Redesigning a minibinder one or two residues at a time

The target is bacterial 2-amino-4-hydroxy-6-hydroxymethyldihydropteridine pyrophosphokinase.

Target sequence: MDVDTVSRPADFSRRAVALGIGSNLGSRIDHMRTAARRLERSLLAEVRYSRVYETRPARGLEQPPYLNACCVGWTRNEPESLLDSLKQLEWLAGRDPHAPRFASRPLDLDILLYASEVVATPRLTIPHASLPERAFVLVPLAEIAGGWEHPGLGRSIGDLAADIDPTGVRVTSLAVRGGS

Starting binder sequence: KKVSEELLQIYKNILKNLEKQEEYMSDEEKKELEEIKKLDVQNPEFPDMLREQYEKFDKAYDKYMEEKNQ

Computed backbone of the complex, before any changes:
Amino acid sequence: MDVDTVSRPADFSRRAVALGIGSNLGSRIDHMRTAARRLERSLLAEVRYSRVYETRPARGLEQPPYLNACCVGWTRNEPESLLDSLKQLEWLAGRDPHAPRFASRPLDLDILLYASEVVATPRLTIPHASLPERAFVLVPLAEIAGGWEHPGLGRSIGDLAADIDPTGVRVTSLAVRGGS
Amino acid sequence: KKVSEELLQIYKNILKNLEKQEEYMSDEEKKELEEIKKLDVQNPEFPDMLREQYEKFDKAYDKYMEEKNQ
């Protein structure tokens, strides 16, 4: 019996999605690995991960450095439902929903791209508004989605990454998942 | 009573997402889902209990996947 057919079904209504994964509080890599397992269990299929990078917090804040990675996979969730599920994973990781905006966080999960869709609601902007401006997103994302076209800009992620200054984004020897 | 409306919504959404997959869960996963459902939202320790019980659900899933890969 085909185990994949019985345990975790997939269907043709799936959409490609790219996520940002970050952490700068606690056991950073363990938070990211736990998030990856949870994503793969119920939200994403056939997931691939970038290498893990270390970056400094923006604006000279007194926060620990971030670990950042990206992943791509297939989702059956609509964008708003996916956002709700990601917020649940952040909360489960220990994120205080009442913490100040720039507080250190055990886990950040961001929707970067969702198929070729453009979404602009009060709760959700896709492509992610910071995507074209942040090396700590573009550098890892280009490893696994370099050919993906940014629907708002009409440029590939690889081209955007080639143009950005990568200063301060440094690859680590860590991995979110083995061999992914 | 001190459990915020936001946390109650998070809890309800967690249950909704897990219940969508209940038909395909292992017996151990189903057991841990039932323990999540039994949590007392009025308990002052509810946030910690939810996180802990969800970790037990994660472990049940991991065990199931390991057994399939043998």
């Amino acid at each position: 019996m085909d185990v994949d057919t019985v345990s975790r079904p997939a269907d043709f209504s799936r959409r490609a999605v790219a996520l940002g994964i970050g952490s700068n509080l606690g056991s950073r890599i363990d938070h990211m690995r736990t998030a990856a397992r949870r994503l793969e269990r119920s939200l994403l299929a056939e997931v691939r991960y970038s290498r893990v990078y270390e970056t400094r917090p923006a604006r000279g804040l007194e926060q620990p450095p971030y670990l950042n990675a990206c992943c791509v996979g297939w989702t059956r969730n609509e964008p708003e439902s996916l956002l709700d599920s990601l917020k649940q994973l952040e909360w489960l990781a220990g994120r205080d929903p009442h913490a100040p905006r720039f507080a250190s966080r055990p886990l950040d999960l961001d929707i970067l791209l969702y198929a070729s869709e453009v979404v602009a609601t009060p709760r959700l902007t896709i492509p992610h508004a910071s995507l074209p401006e942040r090396a700590f997103v573009l550098v890892p994302l280009a490893e696994i989605a370099g050919g993906w076209e940014h629907p708002g800009l009409g440029r590939s992620i690889g081209d955007l990454a080639a143009d950005i200054d990568p200063t301060g984004v440094r690859v680590t020897s860590l991995a979110v998942r083995g061999g992914s | 009573k001190k459990v915020s409306e936001e946390l109650l919504q998070i809890y309800k959404n967690i249950l909704k997402n897990l219940e969508k997959q209940e038909e395909y869960m292992s017996d151990e996963e189903k057991k841990e889902l039932e323990e999540i459902k039994k949590l007392d939202v009025q308990n002052p320790e509810f946030p910690d209990m939810l996180r802990e019980q969800y970790e037990k659900f994660d472990k049940a899933y991991d065990k199931y996947m390991e057994e399939k890969n043998q």

All structures and effects on binding described here are computed, not measured.

1. Q9K leaves predicted binding about the same. Neither the glutamine nor the lysine, on the binder's first helix, makes a lasting contact with the target in this design. Binder I10 picks up a contact with target Q88 to no evident benefit, and the starting design remains the baseline.

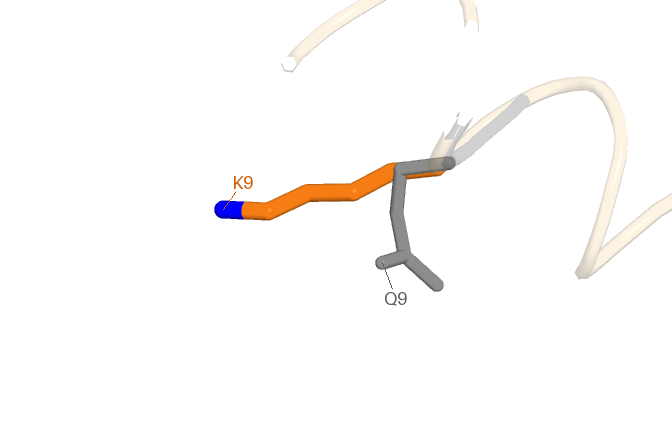
Q9K, with the old side chain gray and the new one orange; target residues, blue in these close-ups, are too distant to appear here. Each close-up shows one of several predicted models, with close polar atoms joined by dashes; only those that persist from model to model count as bonds in the text.

2. With Q21G, the modelled interaction is essentially unchanged. Binder Q21, further along helix 1, rests against target S42, and glycine gives up that contact. It seems to be worth little, and the change is not kept.

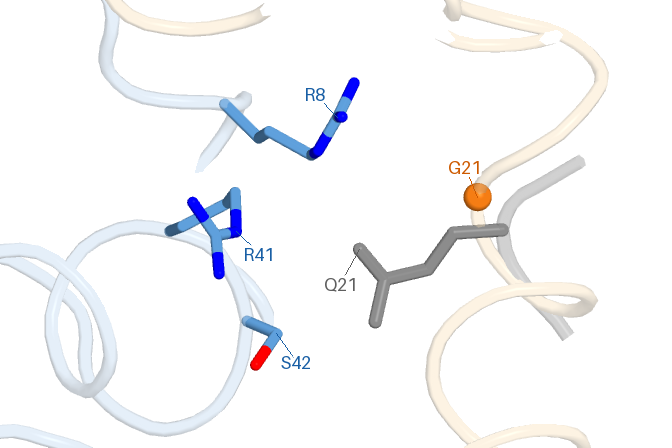
Q21G, with target R8, R41 and S42.

3. The N17Y+Y54E design is predicted to bind far worse. In the baseline, binder N17 on helix 1 hydrogen-bonds to target S85 and Q88, while binder Y54 on helix 3 lies against target R38 and L92. The altered binder cannot be placed reliably. A bulky ring may not fit the asparagine's polar site, and glutamate lacks the tyrosine's broad packing surface, but this design cannot separate the two effects.

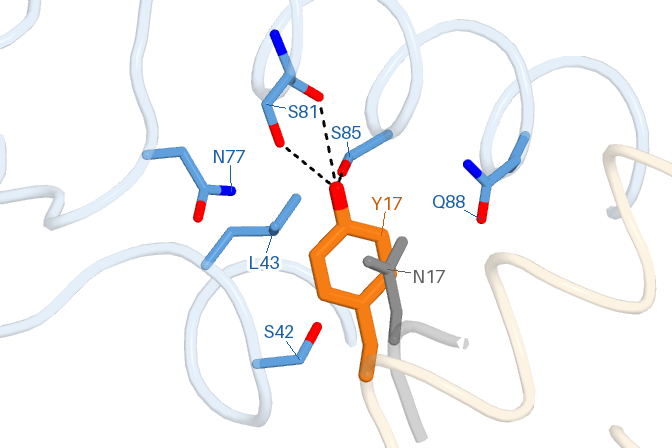
N17Y, with target residues including S81, S85 and Q88.

4. Y61Q makes the modelled interaction weaker. The tyrosine on binder helix 3 lies against target R41. Glutamine still touches that arginine and even adds a hydrogen bond, which suggests that the ring's surface is the more useful feature. Elsewhere, binder I10 gains target Q88 and binder Q21 loses target S42. The tyrosine stays.

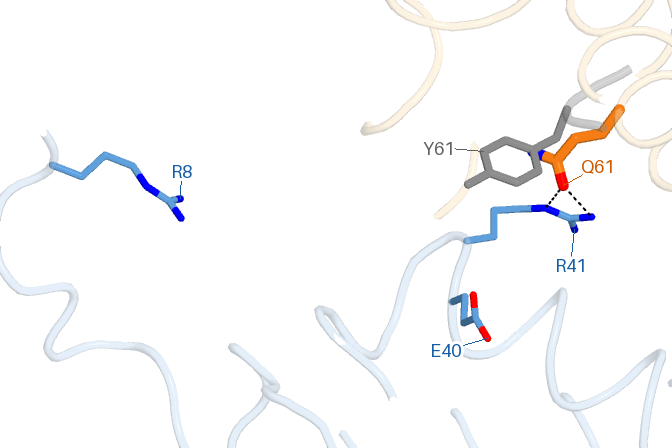
Y61Q, with target R8, E40 and R41.

5. Q21M makes no appreciable difference to predicted binding. Methionine keeps the contact with target S42 and also reaches R41, while target Q88 trades binder N13 for I10. Since neither removing this side chain nor making it hydrophobic matters much, position 21 looks peripheral, and the baseline stands.

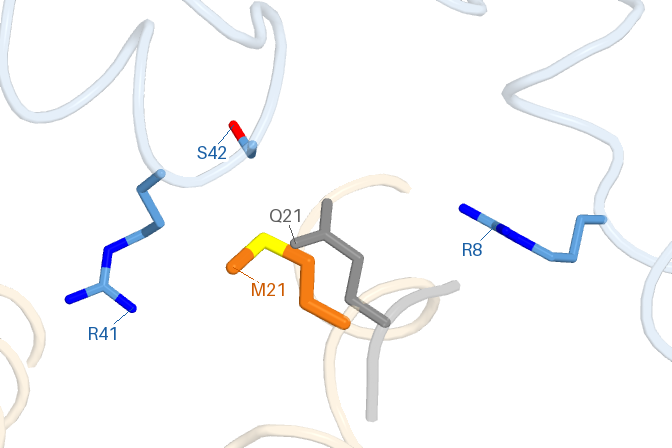
Q21M, with target R8, R41 and S42.

6. After I14T, the modelled interaction gets much weaker. The isoleucine on binder helix 1 fits against target Q88 and L92, and with threonine there is no dependable model of the complex. A smaller, more polar side chain probably cannot cover the target's leucine in the same way.

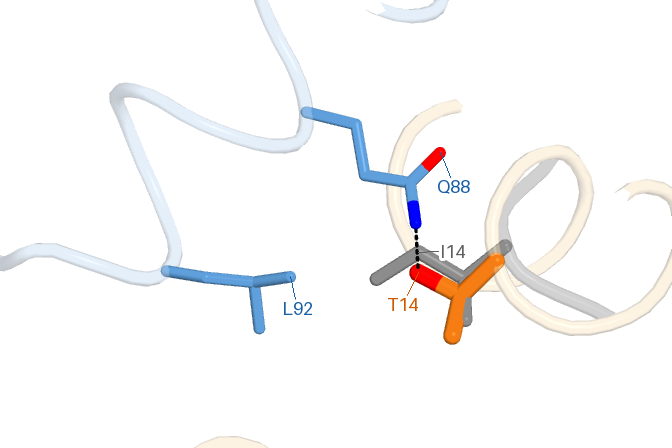
I14T, with target Q88 and L92.

7. D58A is predicted to bind far worse. The aspartate on binder helix 3 forms a salt bridge with target R38, which alanine cannot do, and the binder's placement becomes uncertain. A negative charge here appears to be an anchor on this arginine-rich stretch of the target.

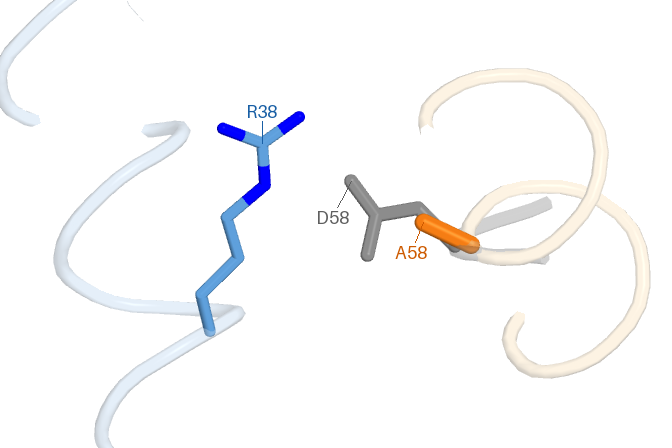
D58A, with target R38.

8. With N13T, the modelled interaction gets stronger. The asparagine on binder helix 1 touches target Q88, whereas threonine rests against both D84 and Q88. Target Q88 also gains a contact with binder I10 and loses its hydrogen bond to binder N17. The I10 contact has appeared before without helping, so the likelier explanation is that the short, branched threonine fits this target helix more snugly. This design becomes the baseline.

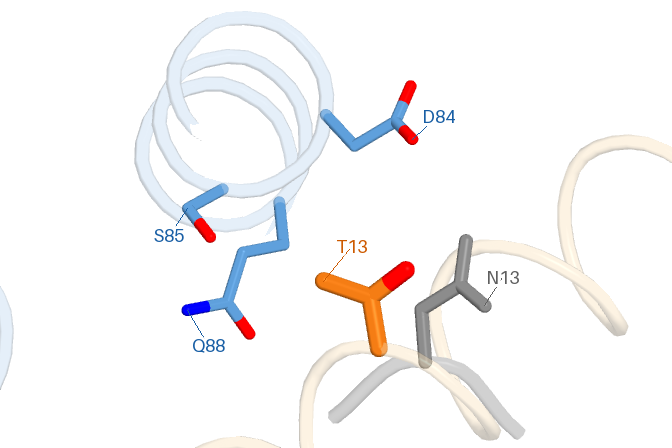
N13T, with target D84, S85 and Q88.

9. L50G weakens the modelled interaction severely, leaving no trustworthy arrangement of the two proteins. Binder L50 on helix 3 normally helps enclose target W91, together with binder L7, I10, P47 and R51. Glycine would open a gap beside the indole ring and may also loosen the helix.

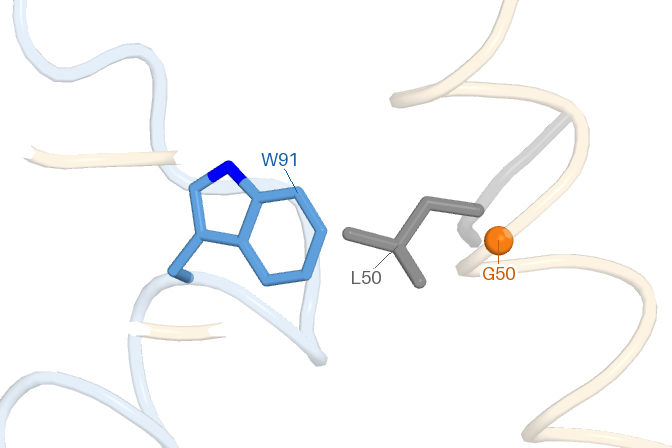
L50G, with target W91.

10. Predicted binding holds steady with D62Q. The aspartate, late in binder helix 3, pairs with target R37, while glutamine only grazes it. This salt bridge therefore seems dispensable, in contrast to the one made by binder D58. The change is not carried forward.

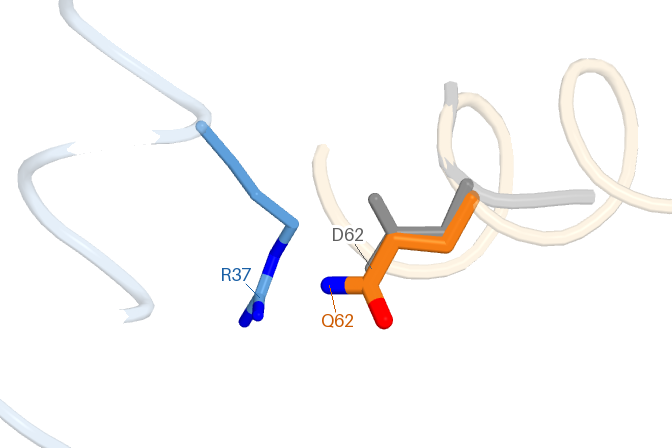
D62Q, with target R37.

11. K20H+R51D is predicted to bind much worse, and its position on the target is unresolved. Binder K20 on helix 1 has no regular partner, but R51 on helix 3 lies along target W91 and G94 and hydrogen-bonds to the W91 backbone. A short, acidic aspartate could hardly replace those contacts, making R51D the likelier cause, although it is not tested alone.

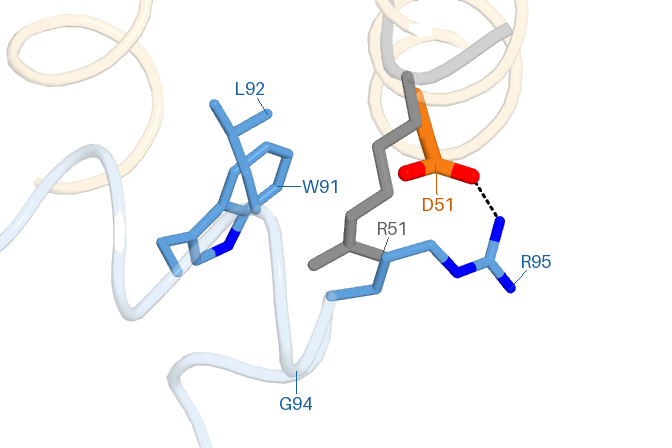
R51D, with target W91, L92, G94 and R95.

12. Q9K+K20E is predicted to bind better. Binder position 9, previously free, now forms a salt bridge with target D84, despite lying near the positive charge of target R123. Binder position 20 stays out of contact, and binder Q21 leaves target S42. Q9K alone was neutral in design 1, so the lysine may need T13, a helical turn away, or E20 may contribute through overall charge or helix stability. Neither change can take sole credit, and both join N13T in the baseline.

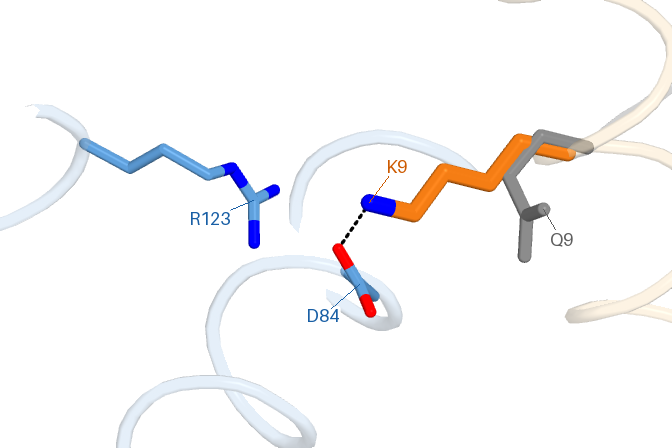
Q9K, with target D84 and R123.

13. D58Y makes the modelled interaction far weaker. In the current baseline, binder D58 bridges both target R38 and R41; with tyrosine, no reliable complex emerges. A small and a large neutral replacement have now both fared badly, which points to the lost charge as the common cause.

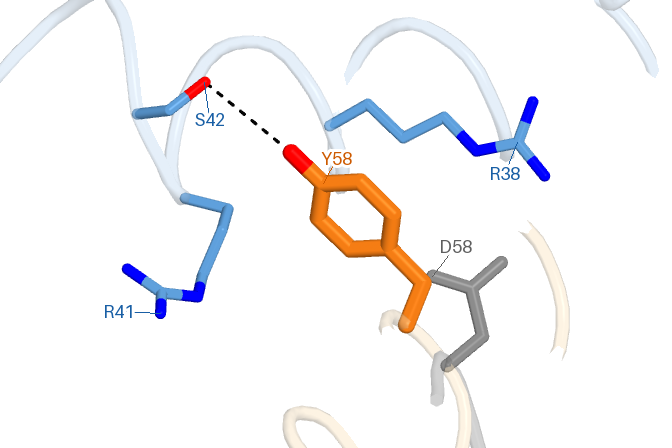
D58Y, with target R38, R41 and S42.

14. V41T is predicted to bind about as well as the baseline. This position lies in a binder loop, where neither valine nor threonine consistently meets the target, so the added hydroxyl presumably has nothing to offer the interface. Valine is retained.

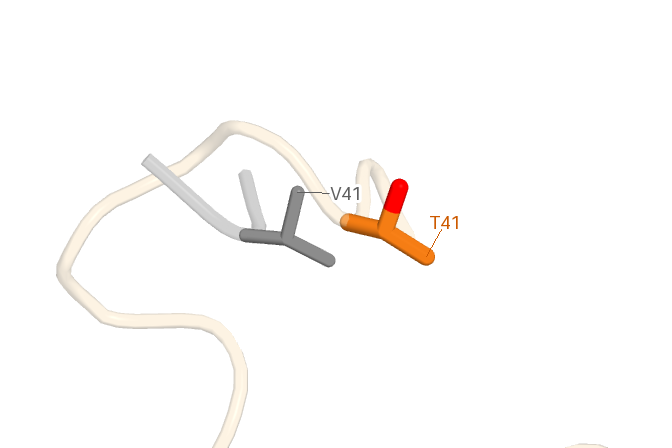
V41T, with no target residue near enough to be shown.

15. The modelled interaction gets weaker with Y54Q. Binder Y54 spans target R38 and L92 and, in this baseline, hydrogen-bonds to R41; glutamine keeps only the L92 contact. Target R41 also loses binder F57 and D58 and pairs with binder E29 instead, while binder Q21 returns to target S42. These new contacts evidently do not compensate. The ring probably both provides packing and holds the arginine where helix 3 can use it.

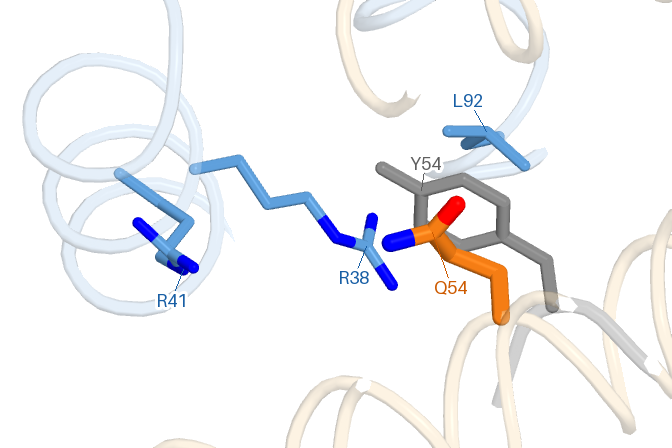
Y54Q, with target R38, R41 and L92.

16. P47R+Y61N is predicted to bind worse. The proline early in binder helix 3 sits against target W91, whereas arginine merely brushes W91 and P97. Binder N61 keeps the contact with target R41 and adds a hydrogen bond, much as glutamine did in design 4, and binder Q21 regains target S42. Poorer cover of the tryptophan, loss of the tyrosine ring, or both could be responsible.

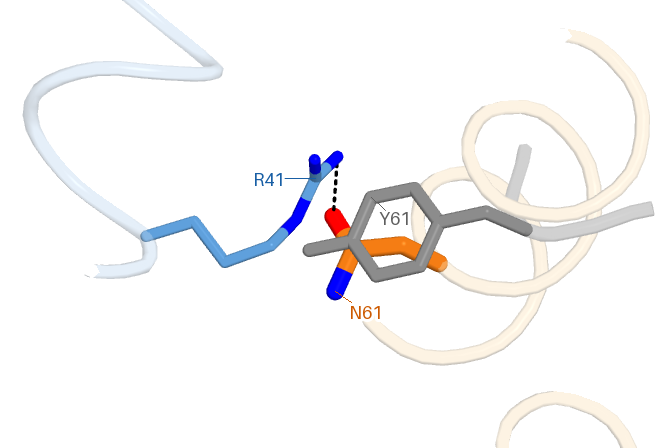
Y61N, with target R41.

17. Q42N leaves the modelled interaction much as it was. Neither side chain at this binder loop position has a lasting target contact, so shortening it would be expected to matter little. The baseline is unchanged.

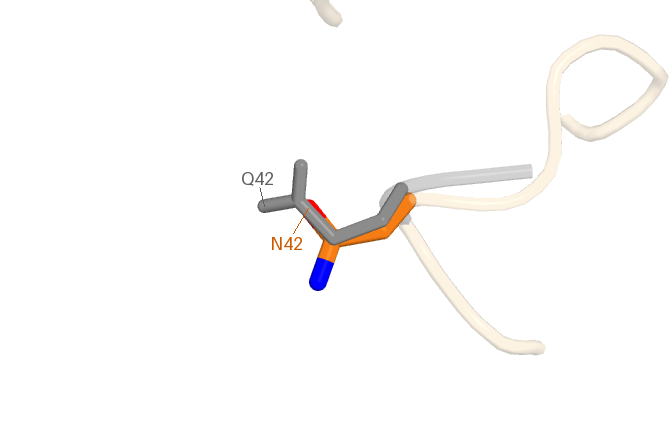
Q42N, with no target residue near enough to be shown.

The best design overall is design 12, which carries Q9K+N13T+K20E. It is predicted to bind far better than the starting binder, and its interface is modelled with confidence.

Final binder sequence: KKVSEELLKIYKTILKNLEEQEEYMSDEEKKELEEIKKLDVQNPEFPDMLREQYEKFDKAYDKYMEEKNQ

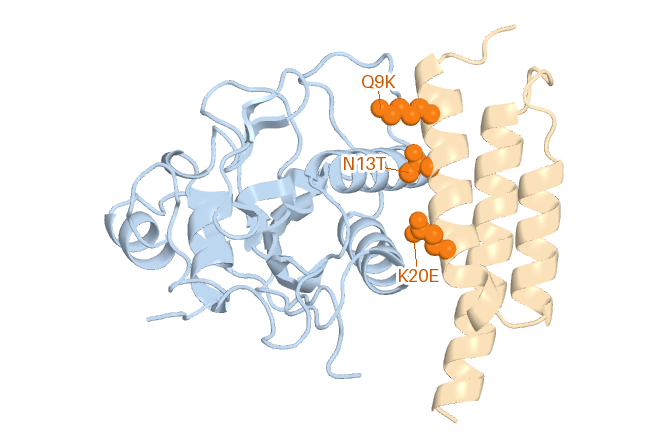
The whole final complex, with the target pale blue, the binder pale orange and the side chains that differ from the start as orange spheres.

The predictions favor a binder that closely covers target W91 and L92. Binder L7, I10, P47 and L50 supply nonpolar surface around the tryptophan, R51 adds a long side chain that hydrogen-bonds to its backbone, and I14 covers the leucine. Against target R38 and R41, they favor an acidic residue at binder position 58, flanked by aromatic rings at 54 and 61; binder F57 also contacts this patch but is never varied. Along target D84, S85 and Q88, the preferred binder has a compact threonine at 13, retains the hydrogen-bonding N17, and carries lysine at 9 in combination with the non-contacting glutamate at 20.

The changes to avoid, on these predictions, are small or polar replacements for binder I14 and L50, loss of the charge at 58, amides in place of the tyrosines even when they add a hydrogen bond, and probably an acid at 51. Binder positions 21, 41, 42 and 62 tolerate the changes tried but offer no predicted gain.